Shaping a nanobody against a GAD-like domain

The surface this nanobody covers is mostly helical. At its centre, one helix presents a glutamate, an asparagine, a valine and an arginine, then ends in a glycine and a tyrosine. Beside it lie a phenylalanine from the start of the chain and a tryptophan from a later helix. The target is a GAD-like domain-containing protein from an uncultured Oscillibacter species.

Target sequence: MDLFQSFQRECPAPAALCGKYASVLPPELLNVWRGYGFGTLLDGCLKIINPDEYQDLLWDTYALGDSAIPVFATAFAGLLTWEKGRYLRFVNYQSGTFEDVCAGLKFFWCDLADGVFNDRFLELAQYREAVQTLGPLDFDECFG

Starting nanobody: EVQLVESGGGLVQAGGSLRLSCVASGITLDNRLTAWYRQPPGNERDWVATINGDNTDYADSVKGRFTVSRDNAKNTLYLQMNSLEPEDTATYYCWDFSYNIWGQGTLVTVSS

Co-folded model of the target and the binder:
Amino acid sequence: MDLFQSFQRECPAPAALCGKYASVLPPELLNVWRGYGFGTLLDGCLKIINPDEYQDLLWDTYALGDSAIPVFATAFAGLLTWEKGRYLRFVNYQSGTFEDVCAGLKFFWCDLADGVFNDRFLELAQYREAVQTLGPLDFDECFG
Amino acid sequence: EVQLVESGGGLVQAGGSLRLSCVASGITLDNRLTAWYRQPPGNERDWVATINGDNTDYADSVKGRFTVSRDNAKNTLYLQMNSLEPEDTATYYCWDFSYNIWGQGTLVTVSS
């Protein structure tokens, strides 16, 4: 099943914003911004976010913030950051830890579609149970 | 084997037109996110155009002059380039999101 068939767009990614990040984010992500915009995957469990809206949070809370760019958010108050132009890292605010996810984005999208991350940073089963019990999230919310 | 093969590049005078083709083999491009990039001589690879279903988007420098399209029956991505300028001189690459692969490129040279 196509991962993006269930994508729900919250807003388009403006051309100026795509231009701002064109030299630092990989083409695989920027073309998703251009083609889909910012919004949700996996019924709200994973968000494709505007880094400008999350940069102050990241700067205030993530001591390794040497050019880290927040590019995804999870339903359980985690961020995925693009680090050093080379890799994706999960910043887990619930546990106060972080975990390297993958080098580059070459395999990220297919691994996401294949459920590789479902029991890792997504906690997808727990997310779906929470939605059933508490109702769906707005784009700017997360489960605590 | 999965490949993207660009063609249609060549030498053209300013004001002229070219149509680039990107033929996919070993994969299906069907109604998914694909893009054109270009690399001017001595420079970084720059985004040109993106197509996702019926949605298209273009770099400001080519908007109104270039048109991206896809023929799913021929498994081919196109870039129609009109009103070419010397600044459009570059190697043009196609890219497919589904397989995260690039073609080998086709050179476009625009002379004044």
């Amino acid at each position: 099943m196509d991962l993006f068939q269930s994508f729900q767009r919250e807003c388009p990614a403006p051309a100026a914003l795509c231009g701002k990040y064109a030299s630092v984010l990989p083409p695989e992500l920027l073309n998703v911004w251009r083609g889909y915009g910012f919004g949700t995957l996996l019924d709200g469990c994973l968000k494709i976010i505007n880094p400008d809206e999350y940069q102050d949070l990241l700067w205030d809370t993530y001591a390794l913030g040497d050019s880290a760019i927040p590019v995804f958010a999870t339903a359980f108050a985690g961020l995925l950051t693009w680090e050093k132009g080379r890799y994706l890292r999960f910043v887990n605010y619930q546990s106060g830890t972080f975990e390297d996810v993958c080098a580059g984005l070459k395999f990220f999208w297919c691994d996401l579609a294949d459920g590789v991350f479902n029991d890792r940073f997504l906690e997808l089963a727990q997310y779906r149970e929470a939605v059933q019990t508490l109702g769906p999230l707005d784009f700017d919310e997360c489960f605590g | 084997e999965v490949q993207l093969v660009e063609s249609g590049g060549g030498l053209v005078q300013a004001g002229g037109s070219l149509r680039l083709s990107c033929v996919a083999s070993g994969i299906t491009l069907d109604n998914r996110l694909t893009a054109w990039y270009r690399q001017p001589p001595g420079n970084e690879r720059d985004w040109v155009a993106t197509i996702n279903g019926d949605n298209t988007d273009y770099a400001d420098s080519v908007k109104g002059r270039f048109t991206v399209s896809r023929d799913n029956a021929k498994n081919t991505l196109y870039l129609q380039m009109n009103s070419l300028e010397p600044e459009d001189t570059a190697t043009y690459y196609c890219w497919d999101f589904s397989y995260n692969i690039w073609g080998q490129g086709t050179l476009v040279t625009v002379s004044s």

All structures and outcomes here are computed predictions, and none has been measured. Numbering runs sequentially along each chain, without any antibody scheme.

At the start, binder L33 in CDR1 rests on target N31, V32 and Y36. In CDR2, T50 hydrogen-bonds to target N31 and N52 to the backbone of G35. In CDR3, F97 lies against target F4, V32 and W109, while N100 hydrogen-bonds to E28. Framework W47 leans on target R34. Each round makes changes to the binder's best design so far, called the parent.

Round 1. D30→K/D57→Q replaces two aspartates. D30, in CDR1, has no lasting contact, and D57, in CDR2, only grazes target R34. The variant is less likely to bind, by the model, and the starting design remains the parent. No reliable pose emerges, and such sparse original contacts do not explain the loss.

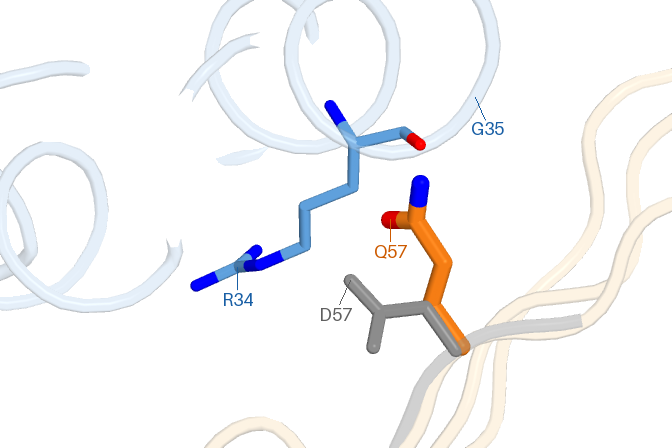
D57→Q near target R34 and G35, laid onto the parent's pose, with the old side chain gray, the new one orange and target residues blue. Here and below, any dashes link polar atoms that lie close in one sampled model; the discussion ignores those that don't recur across predictions.

Round 2. T56→I/D57→Q pairs the same glutamine with a change at its CDR2 neighbour, which makes no steady contact. The modelled interface improves, and both changes carry forward. Q57 now packs against target R34, plausibly because it reaches farther than aspartate, while I56 stays uninvolved. Binder N55 gains hydrogen bonds to the backbone of target R34 and G35, and binder Y37 stops packing on target N31. Since Q57 also features in round 1, its partner change evidently matters.

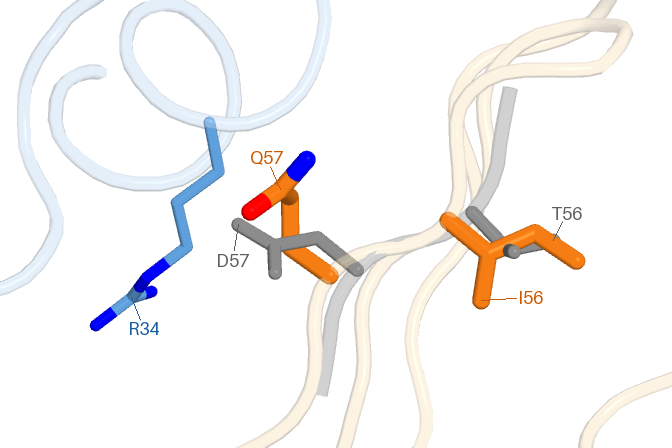
D57→Q and T56→I, with target R34.

Round 3. D54→Q/S98→Q puts glutamine at a CDR2 site and a CDR3 site, neither in steady touch with the target. The result is a large predicted loss, so the parent stands. The model cannot place the variant with confidence, and the contacts offer no explanation.

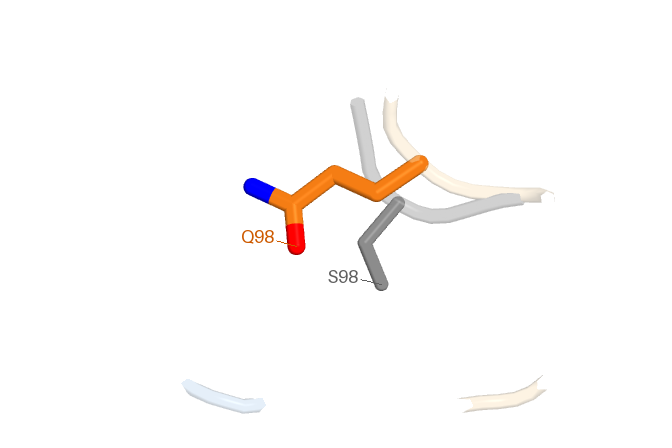
S98→Q, with no target residue near enough to draw.

Round 4. N52→V/Q57→D removes an asparagine that bonds to the target's G35 backbone and packs on G35 and Y36. It also undoes the glutamine lying on R34. This design is predicted to bind far more weakly and has no dependable pose. Branched valine may fit poorly so near the target's main chain, though shortening residue 57 could also contribute.

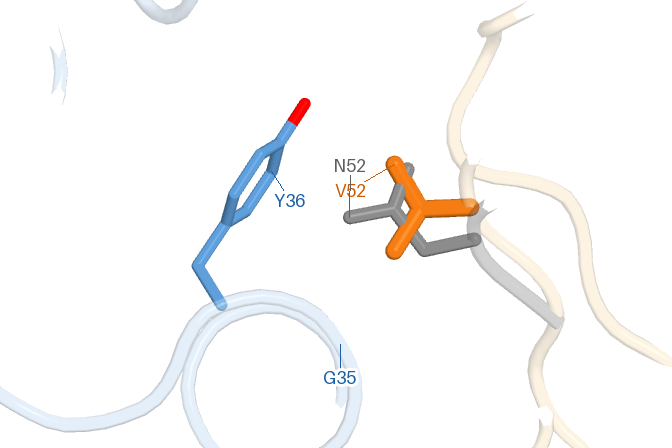
N52→V beside target G35 and Y36.

Round 5. L33→N/F97→I alters two hydrophobic residues. L33 covers target N31, V32 and Y36, and F97 contacts F4, E28, V32 and W109. The modelled interface deteriorates sharply, leaving no trustworthy pose. A polar amide and a smaller aliphatic group probably cover this largely nonpolar patch less well.

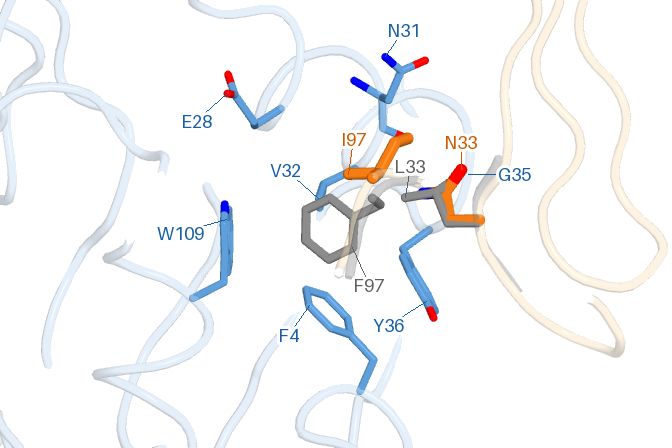
F97→I and L33→N laid onto the parent's pose, near target F4, N31, V32, Y36 and W109.

Round 6. L33→V/N100→T shortens the same leucine and replaces the asparagine that hydrogen-bonds to target E28. By the model, binding becomes much less likely, and no settled pose appears. Valine keeps the hydrophobic character but may lack the reach, and threonine may likewise fall short of E28.

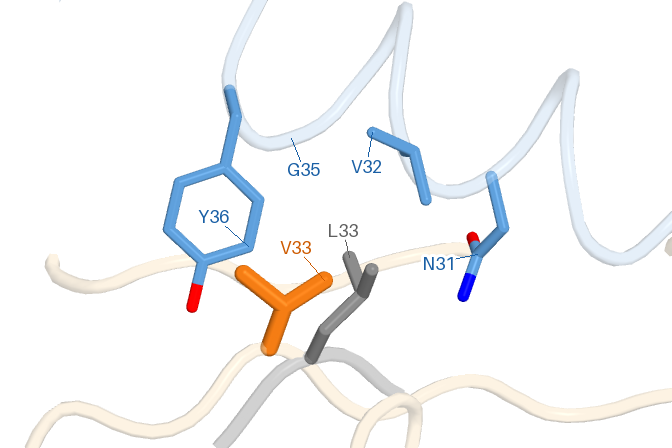
L33→V among target N31, V32, G35 and Y36.

Round 7. F97→I/N100→Y moves the aromatic ring along CDR3, changing both the residue on target F4, V32 and W109 and the one bonded to E28. A large predicted loss follows, again without a convincing pose. A ring at 100 presumably cannot stand in for one at 97, and it may crowd its own site.

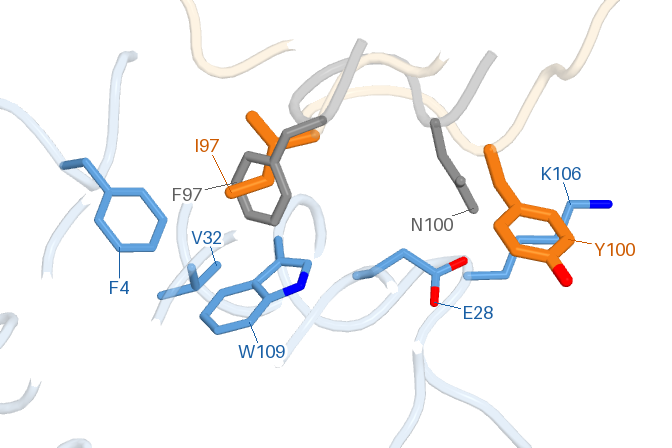
F97→I and N100→Y with target F4, E28, V32, K106 and W109.

Round 8. L33→H/T50→S/N55→R changes three contacting residues. L33 sits on target N31, V32 and Y36, T50 bonds to N31 and packs on R34, and N55 bonds to the R34 and G35 backbone. The variant is predicted to bind much more weakly, and its placement is uncertain. Histidine adds polarity, serine drops a methyl group and arginine brings positive charge near target R34, so any of them could be responsible.

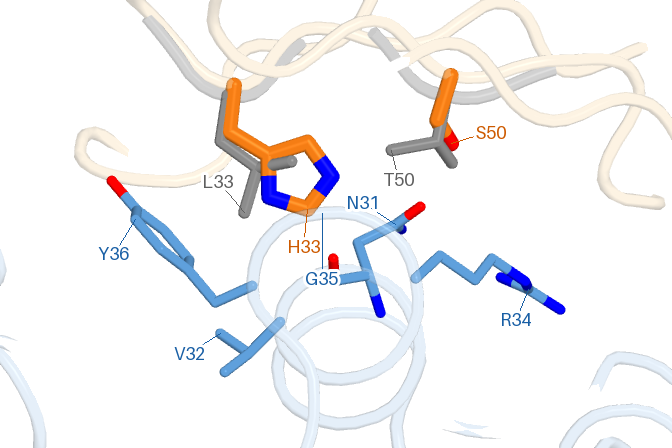
L33→H and T50→S laid onto the parent's pose, near target N31, V32, R34, G35 and Y36.

Round 9. N31→T/N52→S/S98→Q changes one residue in each loop. The binder's own N31 and S98 have no steady contacts, whereas N52 bonds to target G35 and touches Y36. This is a predicted gain, and the variant becomes the parent. S52 packs on G35 without the hydrogen bond, Q98 reaches target D2, and T31 remains free. Binder Q57 adds a bond to the target's A13 backbone and packs on A15, while N55 loses its bond to R34. The wider footprint may explain the gain, and Q98 is evidently acceptable in different company from round 3.

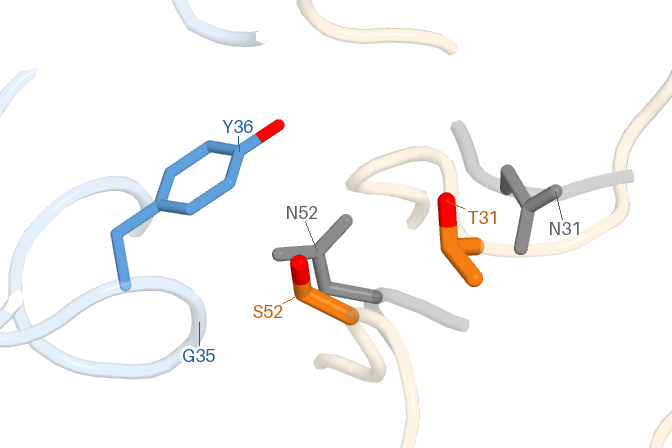
N52→S and N31→T, with target G35 and Y36.

Round 10. R32→H/D54→Q removes a positive charge from CDR1 and a negative one from CDR2, at sites with no steady target contact. The modelled interface deteriorates greatly, and the parent is kept. Neither new residue engages the target, so the contacts leave this unexplained. An effect on loop shape is possible.

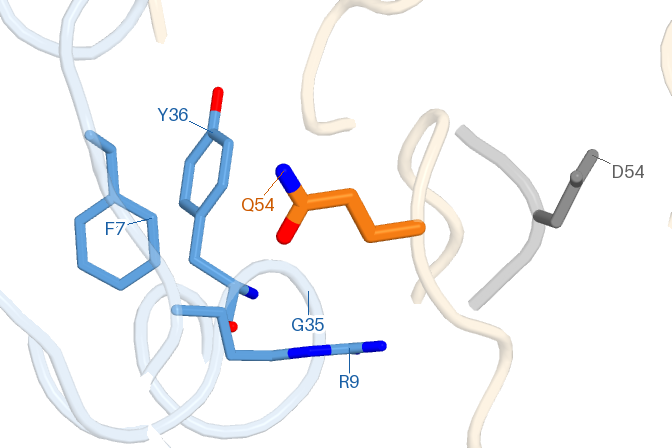
D54→Q with target F7, R9, G35 and Y36.

Round 11. R32→H/D54→Q/Y99→E repeats that pair and adds an acid in place of a CDR3 tyrosine that also lacks steady contacts. The design is far less likely than the parent to bind, by the model, and has no reliable pose. Because the pair already fares badly, this says little about E99.

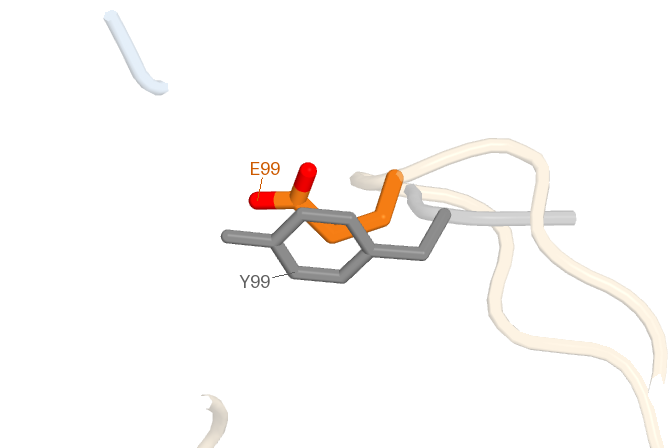
Y99→E, with no target residue within drawing range.

Round 12. S52→G/W95→F trims the serine resting on target G35 and the CDR3 tryptophan resting on target N31. The variant is predicted to bind more tightly and takes over as parent. G52 only brushes G35 and Y36, and F95 makes no steady contact. Elsewhere, binder T31 gains hydrogen bonds to target D2 and, through its backbone, to Y36, and L33 reaches F4. Binder F97 leaves F4 and V32, and N55 loses its bond to G35. Less bulk may let the nanobody settle differently, bringing CDR1 closer.

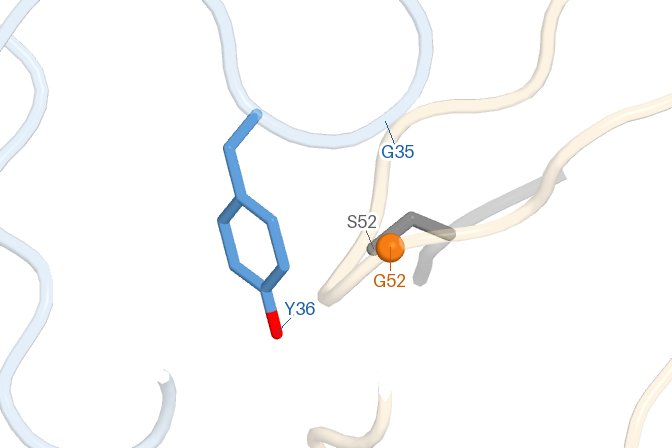
S52→G next to target G35 and Y36.

Round 13. I51→V/G52→Y/F97→V changes two CDR2 residues that lightly touch target G35 (G52 also brushes Y36), plus the phenylalanine now on target E28 and N31. The predicted loss is large. V51 has no steady contact, Y52 packs on Y36, and V97 still meets E28 and N31. Binder Y37 gains target P27, but T31 loses its bond to Y36, L33 leaves F4, and W47 loses a bond to target N31. The tyrosine may prop the surfaces apart, though the valines could share the blame.

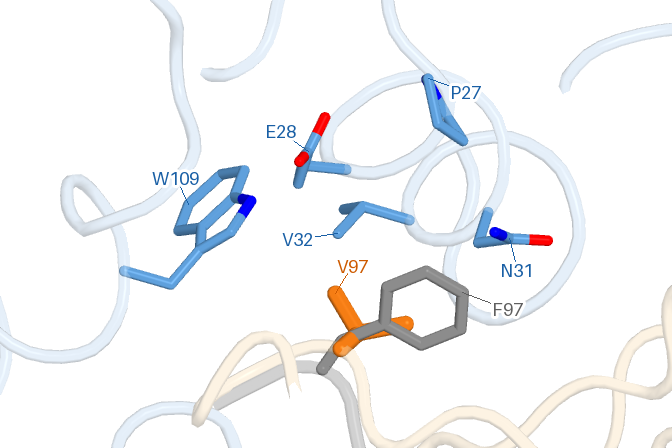
F97→V with target P27, E28, N31, V32 and W109.

Round 14. D30→K/G53→D reverses the charge of a non-contacting CDR1 residue and replaces a CDR2 glycine whose backbone bonds to target Y36. The modelled interface improves, and both changes are kept. D53 forms a salt bridge with target R9 and packs on Y36, while K30 has no steady contact. Binder N55 now packs on G35 but loses a backbone contact with R34, and Y37 loses its bond to target N31. The new charge pair is the likeliest cause, although it is not tested alone.

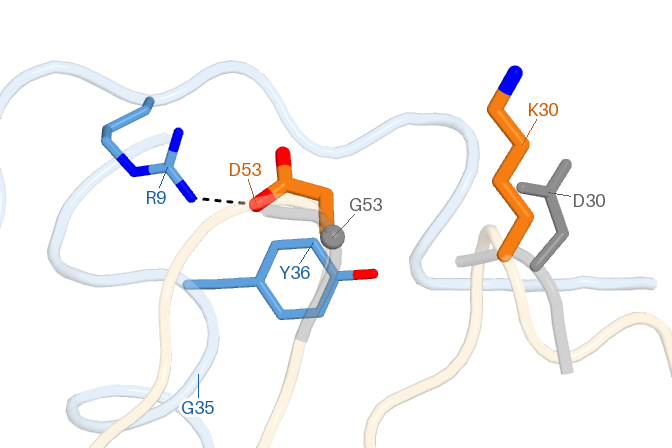
G53→D and D30→K, with target R9, G35 and Y36.

Round 15. R32→H/G52→S changes an arginine that in this parent forms a salt bridge with target D2, and a glycine bonded backbone to backbone with G35. By the model, the variant is much less likely to bind, and no firm pose is found. Mostly neutral histidine is probably a poor partner for D2. Serine, acceptable in round 9, may also crowd this closer fit.

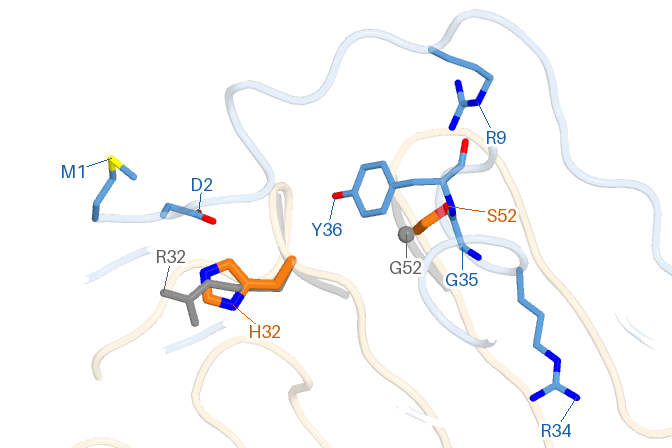
G52→S and R32→H laid onto the parent's pose, near target D2, R9, G35 and Y36.

Round 16. G52→Y/Q98→I replaces that glycine along with a well-connected glutamine. Q98 now hydrogen-bonds to the backbone of target M1 and L3, packs on L3 and A113, and shares a main-chain bond with C110. The outcome is a steep predicted loss, with no credible pose. Isoleucine cannot make side-chain hydrogen bonds, and tyrosine again seems too bulky for position 52.

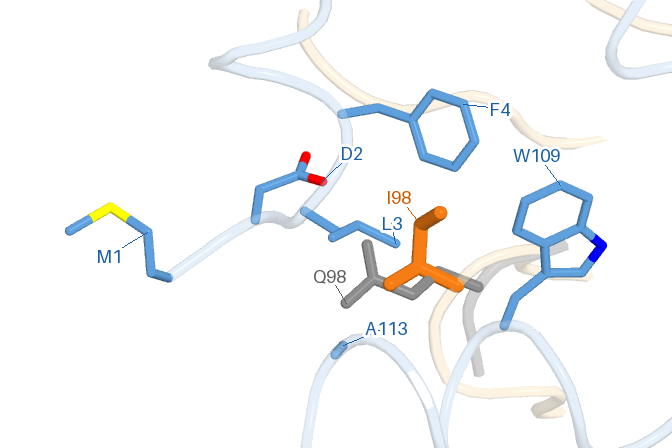
Q98→I among target M1, D2, L3, F4, W109 and A113.

Round 17. F97→L/Q98→F changes the ring on target E28 and N31 and the same glutamine. The design is predicted to bind far more weakly. L97 packs on E28 and W109, and F98 on F4 and W109. Binder Y37 and N55 regain bonds to target N31 and R34, but R32 loses its salt bridge with D2 and L33 leaves F4. The added hydrophobic packing apparently cannot repay the lost polar contacts.

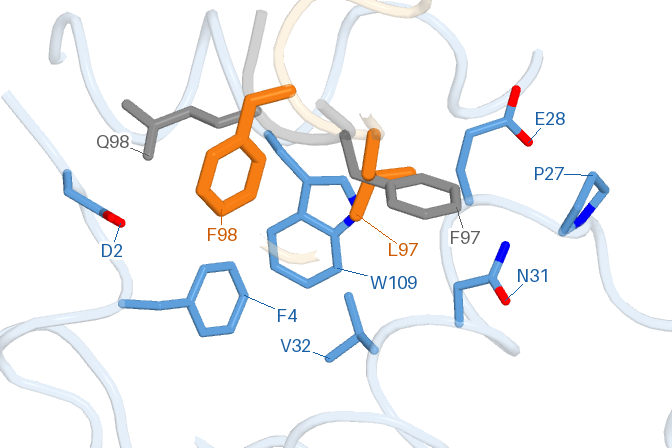
Q98→F and F97→L with target D2, F4, E28, N31 and W109.

The best design overall comes from round 14 and carries D30→K/N31→T/N52→G/G53→D/T56→I/D57→Q/W95→F/S98→Q. The model places it confidently and finds it far more likely to bind than the starting nanobody.

Final nanobody: EVQLVESGGGLVQAGGSLRLSCVASGITLKTRLTAWYRQPPGNERDWVATIGDDNIQYADSVKGRFTVSRDNAKNTLYLQMNSLEPEDTATYYCFDFQYNIWGQGTLVTVSS

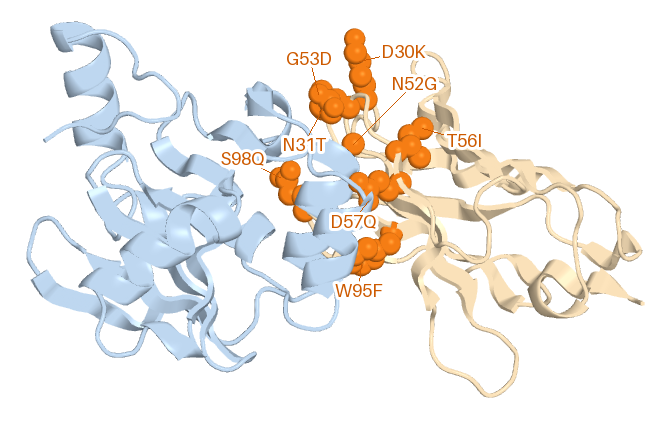
The final complex, with the target pale blue, the binder pale orange and side chains that differ from the start as orange spheres.

Every round combines changes, so preferences at single positions are inferences. At the centre, the predictions favor leucine at binder 33, spanning target F4, N31, V32, G35 and Y36, and phenylalanine at 97, against E28 and N31. Binder W47 and T50 hydrogen-bond to target N31 and pack on R34. Position 52 seems best kept small, with glycine letting its backbone meet that of target G35.

Around this core, the predictions favor matched polar groups. Binder T31 and R32 engage target D2, and an aspartate at 53 pairs with R9. Glutamines at 57 and 98 reach exposed target backbone, at A13 and at M1 and L3 respectively.

They disfavor designs with branched or bulky residues at 52, shorter or more polar ones at 33, aliphatic ones at 97 or hydrophobic ones at 98. Variants that replace R32, D54 or N100 also all score as predicted losses, so even a residue without a steady contact, such as D54, deserves caution.